Nanobody substitutions against a bacterial AsnC/Lrp protein

The target was a bacterial transcription regulator AsnC/Lrp ligand binding domain-containing protein.

Target sequence: MAVTAWVLVQTEIGHARAVADAIAAADYDRVRVLCADTVTGPHDIIARFEGDDLDAISSAVENVVSNVGGVQNTVTCLSMWVG

Starting nanobody, numbered sequentially along the chain: QVQLVESGGGSVQAGGSLRLSCAASGSTDSIIIMGWFRQAPGKEREGVAALITANGNTYYANSVKGRFTVSLDNAKNTVYLQMNSLKPEDTALYYCAAMAYSEDDEYGGEVLEYWGQGTQVTVSA

Structure prediction before any mutation:
């Protein structure tokens, strides 16, 4: 069954919306993006992912999200929102 | 550090309503997401509802959409779960949870999870 996680994303100044759209539109192997919202605070984007397991979500963050232009860092919170 | 205290659990007949409360104390300005989980006997713990503090956006498990509402009172640092049209399947131990930045690393390097002790909700047919 699927698991979910929250991913916090910090972007370059002025790029939050473009990065959020890119995260939502990207191709993922074993996960899907449930939402990618811009927010105010230490991170610019809060996204929610659903994947087959925790390794799938971790791989999507490392291989796809982190490579989106304008992303400066990510924090993945895997344990809290298992649905 | 954040402390979470739940209240409002109890027994109710199917179709009834309950409101759960979760009071947060401590470093509450660092809280990013607050929400509710539940665990029924013999089942895995599942997410029920969550609220992003920065923008007020809410999220619900499909099984509770339209019946449950999560809300936040910033003045009291208290998150609520209004549970309407309760079903026997909603019987579970309900936990409040929060995700917050560490006091030692507010630049997004470390995020910590905090859990309440849980409050029992029992829905009889």
């Amino acid at each position: 069954m699927a698991v979910t996680a929250w991913v916090l994303v910090q972007t370059e100044i002025g790029h939050a919306r473009a990065v959020a759209d890119a995260i939502a539109a990207a191709d993922y192997d074993r996960v899907r993006v449930l939402c990618a919202d811009t927010v105010t605070g230490p991170h610019d984007i809060i996204a929610r992912f659903e994947g087959d397991d925790l390794d799938a979500i971790s791989s999507a963050v490392e291989n796809v999200v982190s490579n989106v232009g304008g992303v400066q860092n990510t924090v993945t919170c895997l344990s809290m929102w298992v649905g | 550090q954040v402390q979470l205290v739940e209240s409002g659990g109890g027994s109710v007949q199917a179709g009834g309503s309950l409101r759960l409360s979760c009071a947060a104390s401590g470093s509450t300005d660092s809280i990013i997401i607050m929400g509710w989980f539940r665990q029924a006997p013999g089942k895995e713990r599942e997410g029920v509802a969550a609220l992003i503090t920065a923008n007020g956006n809410t999220y619900y498990a499909n099984s509770v959409k339209g019946r449950f509402t999560v809300s936040l009172d910033n003045a009291k640092n208290t998150v609520y779960l209004q549970m309407n049209s309760l079903k026997p399947e909603d019987t579970a131990l309900y936990y409040c949870a929060a995700m917050a930045y560490s006091e030692d690393d507010e630049y997004g390097g470390e995020v910590l999870e905090y859990w309440g002790q849980g409050t029992q909700v029992t829905v009889s047919a």

All structures and binding effects described here were computed, and confirming them would take experiments.

Round 1 put glycine in place of the binder's Ala54, a CDR2 residue resting on target Val39, and tyrosine in place of Gly108, which grazed target His43 and Val75 from CDR3. Predicted affinity was much higher, and the variant became the baseline. Gly54 formed backbone hydrogen bonds with target Thr40, Tyr108 lay against target Pro42, and binder Asn55 gained a hydrogen bond to the target's Thr38 backbone. Glycine probably let the two backbones approach closely, while the aromatic ring suited proline's nonpolar face, but their contributions were not separated.

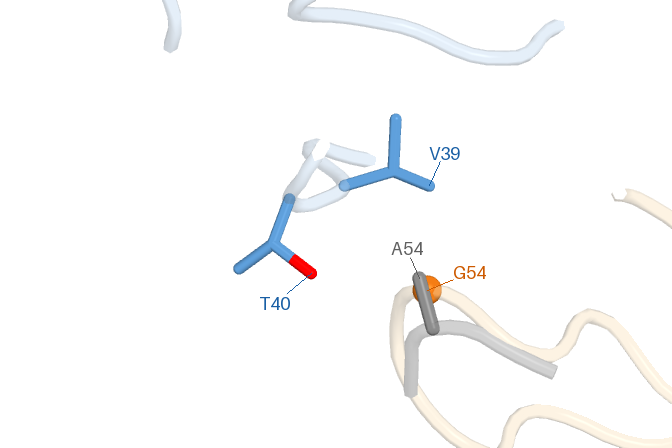
Glycine in place of binder Ala54 near target Val39 and Thr40, with old side chains gray, new ones orange and target residues blue in the close-ups. Throughout, dashed lines are the polar contacts of just the one model drawn; the description keeps to bonds found in a majority of the models.

Round 2 tested tryptophan in place of Ile32, which touched target Leu8 from CDR1, and arginine in place of Asn55, which bonded to the target's Thr38 backbone and contacted Val39. The variant was far inferior by the score. It had no reliable docked structure, so crowding by either larger side chain remained conjecture.

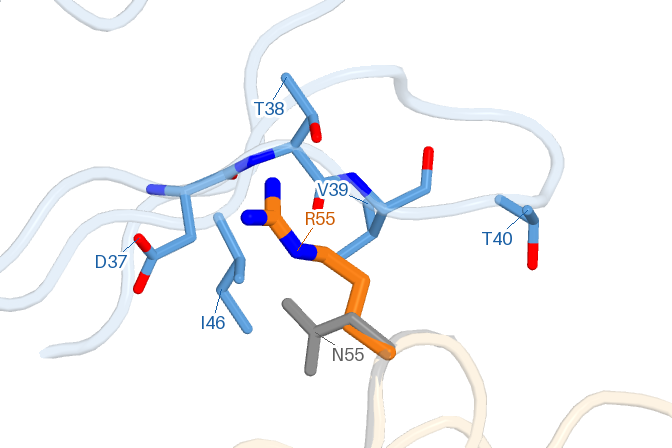
Arginine in place of Asn55 near target Asp37 to Thr40, with the variant laid onto the earlier design's pose.

Round 3 combined proline in place of Ile33, phenylalanine in place of Gly109 and glutamine in place of Glu113. On the target, Ile33 had contacted Trp6 and Ile46, Gly109 had brushed Val75, and Glu113 had rested against Ser79 and Met80. Predicted affinity fell sharply. The binder could not be placed with confidence; proline may have distorted CDR1, though any of the substitutions could have been responsible.

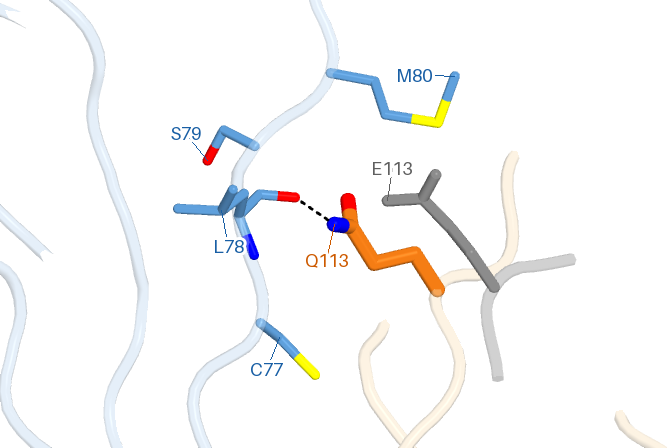
Glutamine in place of Glu113 beside target Cys77 to Met80.

Round 4 introduced asparagine in place of Tyr59 and alanine in place of Glu113. The CDR2 tyrosine had covered target Trp6 and Cys35 and hydrogen-bonded to target Asp37, while the glutamate met target Ser79 and Met80. By the score, this pair was greatly inferior. Asn59 bonded to target Arg48 instead, and Ala113 scarcely reached its former partners. The new polar contact apparently could not offset the surface lost at the two positions.

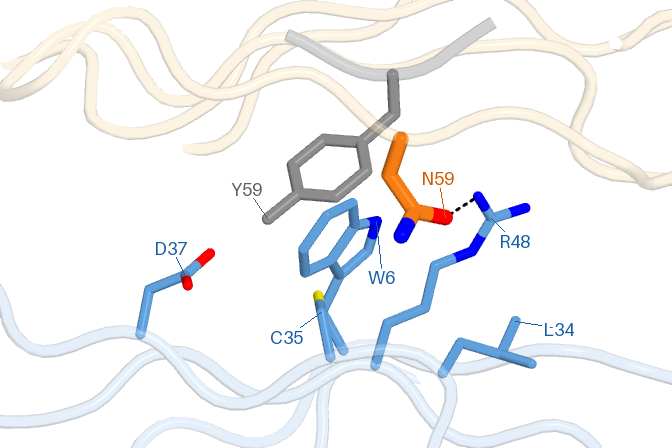
Asparagine in place of Tyr59 among target Trp6, Cys35, Asp37 and Arg48.

In round 5, glycine went in place of Asn55, the partner of target Thr38 and Val39, and threonine in place of Val111, which lay against target Cys77. The result was much lower predicted affinity. No dependable pose emerged. Removing the asparagine's hydrogen-bonding amide and adding a hydroxyl at a nonpolar contact were both plausible costs.

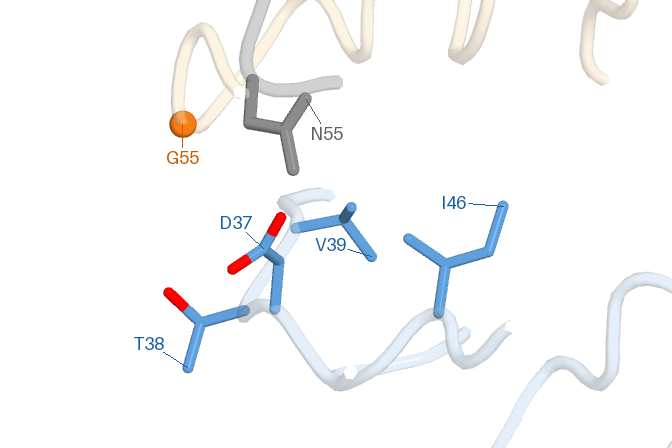
Glycine in place of Asn55 near target Asp37, Thr38 and Val39.

Round 6 used methionine in place of Ile33, valine in place of Tyr101 and glutamine in place of Tyr108. Ile33 had touched target Trp6 and Ile46; both tyrosines had contacted target Pro42, with Tyr101 also reaching target Leu8 and hydrogen-bonding to His43. This design scored far below the baseline. Its binding mode was unresolved, although losing both rings around the proline offered a possible explanation.

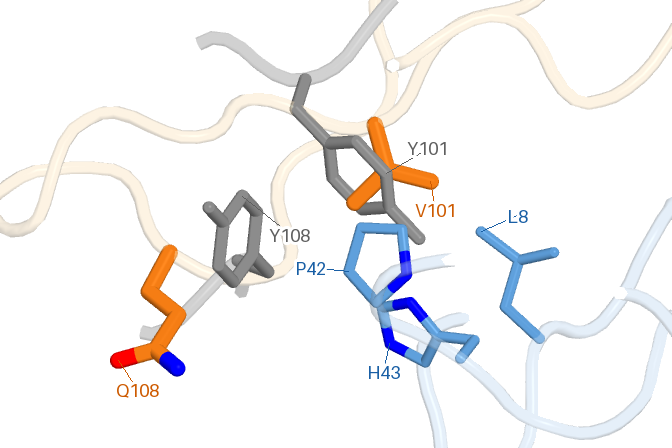
Valine in place of Tyr101 and glutamine in place of Tyr108 near target Leu8, Pro42 and His43.

Round 7 paired valine in place of Ile32, next to target Leu8, with aspartate in place of Glu113, next to target Ser79 and Met80. Predicted affinity was essentially unchanged, and the baseline was retained. Val32 still reached Leu8, and Asp113 hydrogen-bonded to Ser79 while losing Met80. Both shorter side chains kept their original chemistry, which may explain the tolerance.

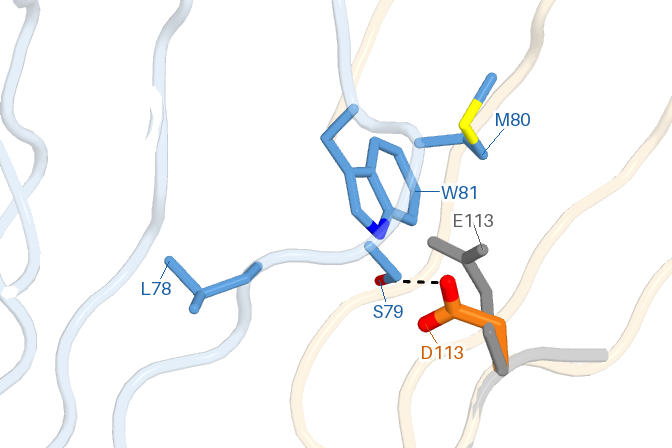
Aspartate in place of Glu113 beside target Leu78 to Trp81.

Round 8 placed phenylalanine in place of Ala50, which only skimmed target Trp6, and leucine in place of Gly54, whose backbone bonded to target Thr40. The variant was inferior by the score. Phe50 met Trp6 and Leu54 spread over target Thr38 to Thr40, but the Thr40 hydrogen bonds disappeared, as did binder Ile52's contact with Trp6. Added nonpolar bulk seemed a poor exchange for the close fit of CDR2.

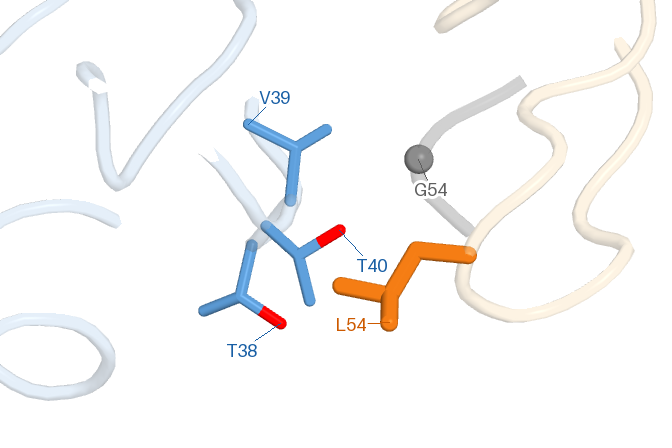
Leucine in place of Gly54 beside target Thr38, Val39 and Thr40.

Round 9 again tried valine in place of Ile32, at target Leu8, now with methionine in place of binder Gly35, which had no persistent target contact. Predicted affinity was higher, and both substitutions entered the baseline. Val32 kept Leu8, Met35 only brushed target Ser79, and binder Met99 lost contact with target Trp6. These contacts did not explain the gain. Round 7 pointed toward methionine as its source, but that substitution was never tested alone.

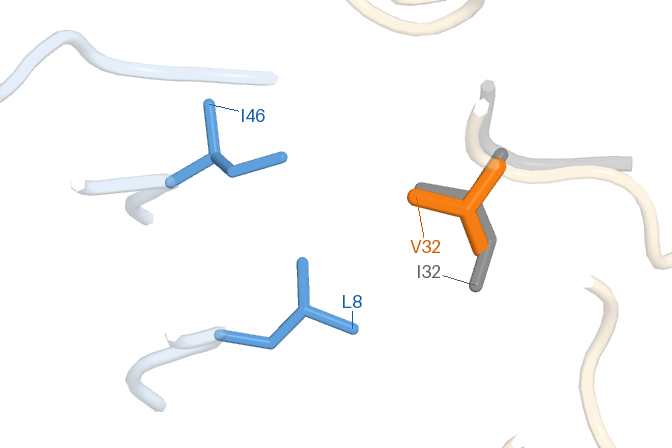
Valine in place of Ile32 near target Leu8 and Ile46.

Round 10 tested isoleucine in place of Val32, against target Leu8, and tyrosine in place of Glu113, which by then made only glancing contact with target Leu78 and Ser79. Lower predicted affinity followed. Ile32 retained Leu8, Tyr113 bonded to the Leu78 backbone and touched target Met80, and binder Met99 regained target Trp6. Binder Tyr108, however, left target Pro42, suggesting a costly shift elsewhere in CDR3.

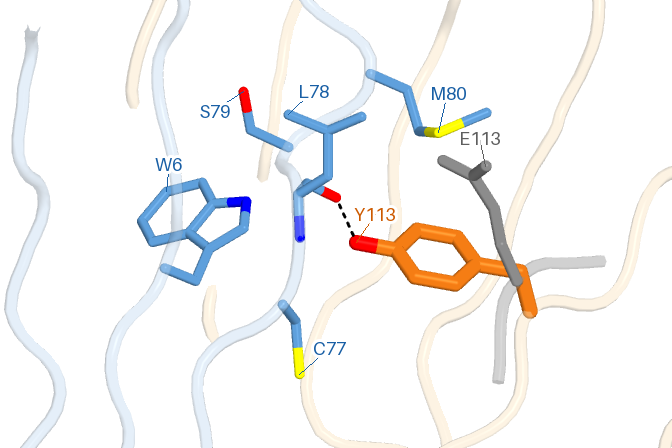
Tyrosine in place of Glu113 near target Trp6 and Cys77 to Met80.

Round 11 brought arginine in place of Tyr59, which covered target Trp6 and Cys35, and valine in place of Met99, which contacted target Cys77. The score marked this variant as far inferior. Modelling gave no trustworthy complex. Arginine would have put a positive charge near target Arg48, and valine might have been too short to reach Cys77, but neither explanation could be checked.

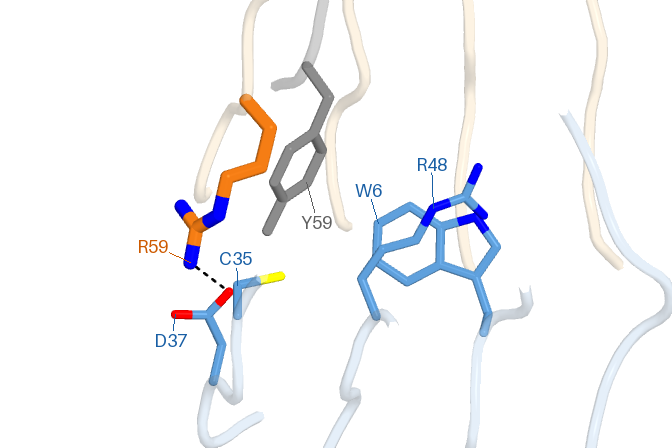
Arginine in place of Tyr59 among target Trp6, Cys35, Asp37 and Arg48.

Round 12 combined proline in place of Val32, beside target Leu8, with glutamine in place of Gly54, the backbone partner of target Thr40. Predicted affinity dropped steeply. Pro32 hardly reached target Leu8 or Ile46. Gln54 contacted target Val39 and bonded to the Thr40 backbone, but the direct pairing of the two backbones was gone. Both contact sites had probably loosened.

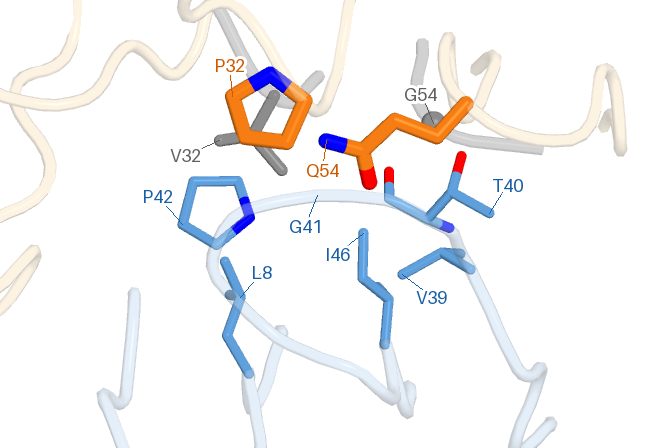
Glutamine in place of Gly54 and proline in place of Val32 near target Leu8, Val39 to Pro42 and Ile46.

Round 13 comprised glycine in place of Met35, alanine in place of Gly54 and aspartate in place of Tyr108. The old residues had, respectively, grazed target Ser79, bonded to target Thr40 and rested on target Pro42. The design was markedly inferior by the score. Its position on the target was uncertain, and the loss plausibly reflected removing several features acquired in rounds 1 and 9 at once.

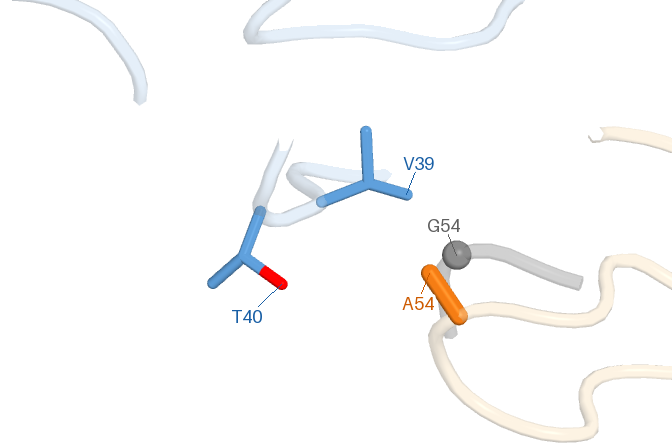
Alanine in place of Gly54 beside target Val39 and Thr40.

Round 14 introduced asparagine in place of Gly54, methionine in place of Tyr59 and aspartate in place of Tyr101. Their target partners had been Thr40 for the glycine, Trp6 and Cys35 for Tyr59, and Leu8, Pro42 and His43 for Tyr101. Predicted affinity was far lower. On the target, Asn54 bonded to the Thr38 backbone instead, Met59 touched Trp6 and Arg48, and Asp101 kept Pro42 and bonded to His43 but lost Leu8. The new hydrogen bonds apparently could not replace the backbone pairing and aromatic surfaces.

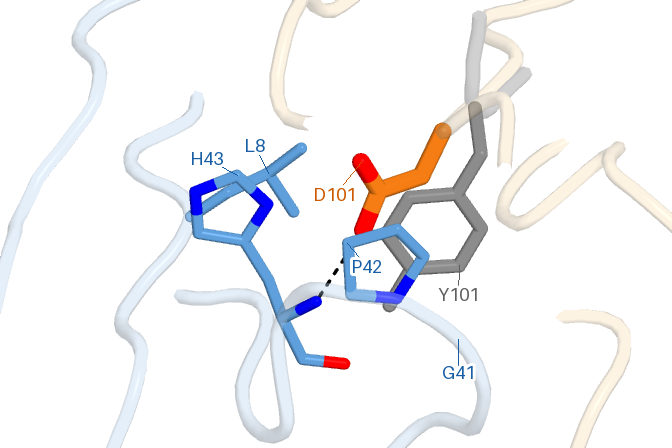
Aspartate in place of Tyr101 near target Leu8 and Gly41 to His43, with the old binder laid onto the new pose.

Round 15 tried isoleucine in place of Val32, aspartate in place of Gly109 and tyrosine in place of Glu113. Val32 had contacted target Leu8, Gly109 had skimmed target Val75, and Glu113 had brushed target Leu78 and Ser79. The variant was superior by the score and became the baseline. Ile32 held Leu8, Tyr113 bonded to the Leu78 backbone, binder Met99 regained target Trp6, and binder Tyr108 stayed on target Pro42. Only Asp109 distinguished this design from round 10, so it accounted for the difference in this background. Since it hardly touched Val75, it may have acted by shaping CDR3.

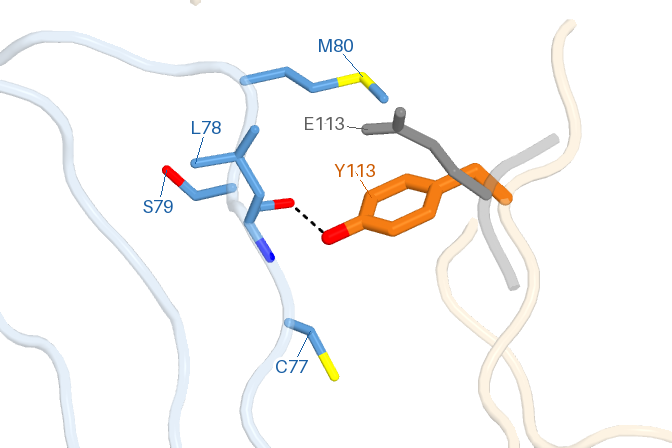
Tyrosine in place of Glu113 beside target Cys77 to Met80.

Round 16 put leucine in place of Ile32, against target Leu8, and phenylalanine in place of Asn55, which bonded to the target's Thr38 backbone and touched Val39. A large fall in predicted affinity resulted. Leu32 preserved its contact, and Phe55 lay across target Thr38 to Thr40 without the hydrogen bond. Binder Gly54 also lost its bonds to Thr40, suggesting that the ring had displaced the neighboring backbone.

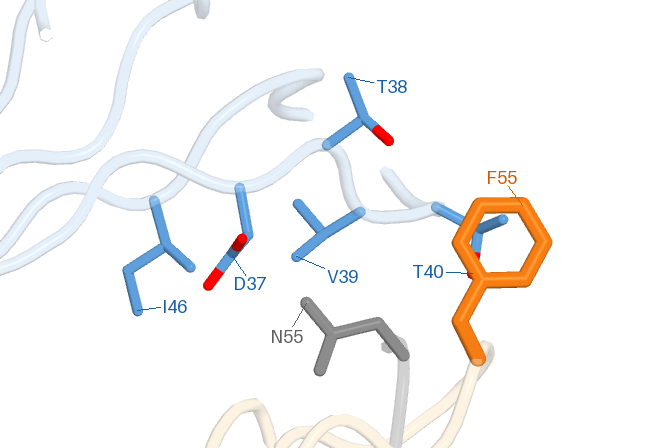
Phenylalanine in place of Asn55 near target Asp37 to Thr40 and Ile46.

Round 17 tested methionine in place of Tyr108, on target Pro42, and glutamine in place of Tyr113, bonded to the target's Leu78 backbone. This design was inferior to the baseline by the score. Met108 still contacted Pro42, whereas Gln113 made no hydrogen bond and only grazed Leu78. Either the missing bond or the loss of a flat ring against proline could have mattered.

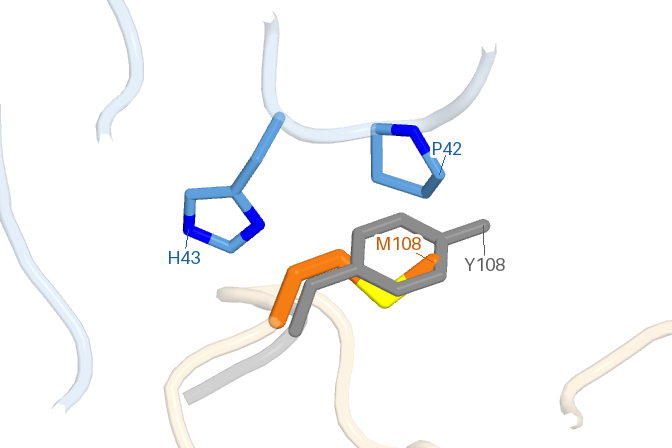
Methionine in place of Tyr108 near target Pro42 and His43.

Round 18 used alanine in place of Gly54, bonded to target Thr40, and glycine in place of Tyr108, resting on target Pro42. Predicted affinity was much lower. Ala54 returned to target Val39 without the Thr40 bonds, Gly108 scarcely reached the target, and binder Asn55 lost target Thr38 and Val39. This reversal of round 1 supported the pair's importance in a later background, again without separating its members.

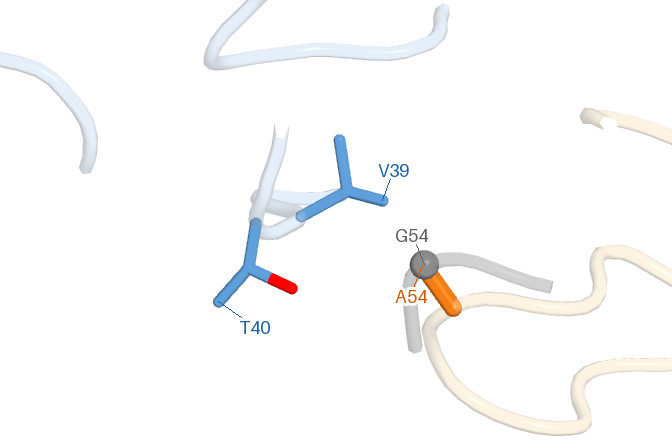
Alanine in place of Gly54 near target Val39 and Thr40.

Round 19 paired glutamate in place of Tyr101, which contacted target Leu8, Pro42 and His43, with isoleucine in place of Val111, against target Cys77. By the score, the variant was far inferior. Glu101 retained only Pro42, and although Ile111 added Leu8 to its contacts, binder Tyr108 came away from the proline. Tyr101 may therefore have supported the neighboring ring as well as making its own contacts.

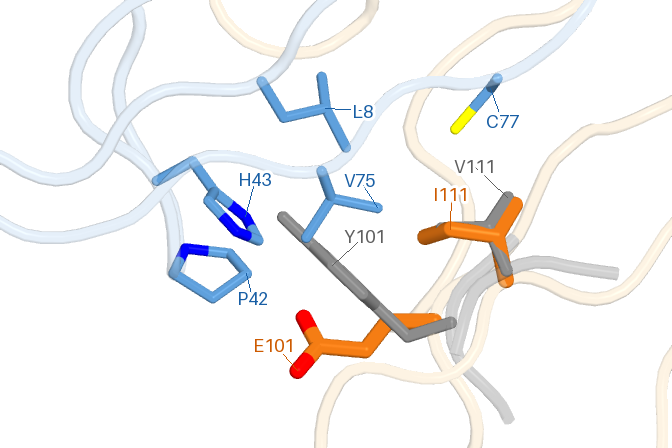
Glutamate in place of Tyr101 and isoleucine in place of Val111 near target Leu8, Pro42, His43, Val75 and Cys77.

The best design was that of round 15, with a confidently modelled interface and much higher predicted affinity than the start. It carried Met35, Gly54, Tyr108, Asp109 and Tyr113, with position 32 restored to isoleucine.

Final sequence: QVQLVESGGGSVQAGGSLRLSCAASGSTDSIIIMMWFRQAPGKEREGVAALITGNGNTYYANSVKGRFTVSLDNAKNTVYLQMNSLKPEDTALYYCAAMAYSEDDEYYDEVLYYWGQGTQVTVSA

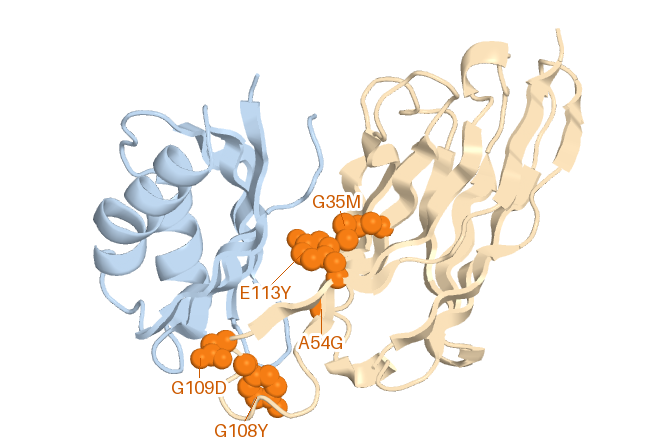
The whole final complex, with the target pale blue, the binder pale orange and side chains differing from the start shown as orange spheres.

Overall, the predictions favored nonpolar coverage of the target's strands combined with close hydrogen bonding along its Thr38 to Thr40 stretch. Binder Ile33, Ile52 and Met99 gathered around target Trp6, isoleucine or valine at binder position 32 met target Leu8, and binder Met99 and Val111 covered target Cys77. In CDR2, the preferred residues were glycine at 54 for the target's Thr40 backbone, asparagine at 55 for its Thr38 backbone, and tyrosine at 59 to span its Trp6, Cys35 and Asp37. In CDR3, tyrosines at 101 and 108 suited the target's Pro42 and His43 loop, while tyrosine at 113 was favored when accompanied by Asp109. Binder Met35 was retained despite little direct contact.

The predictions disfavored variants with any tested side chain at binder position 54, replacements for Asn55, proline in CDR1, or nonaromatic residues at 59, 101 and 108. Because the substitutions were made in groups, these preferences were firmer for combinations than for individual residues.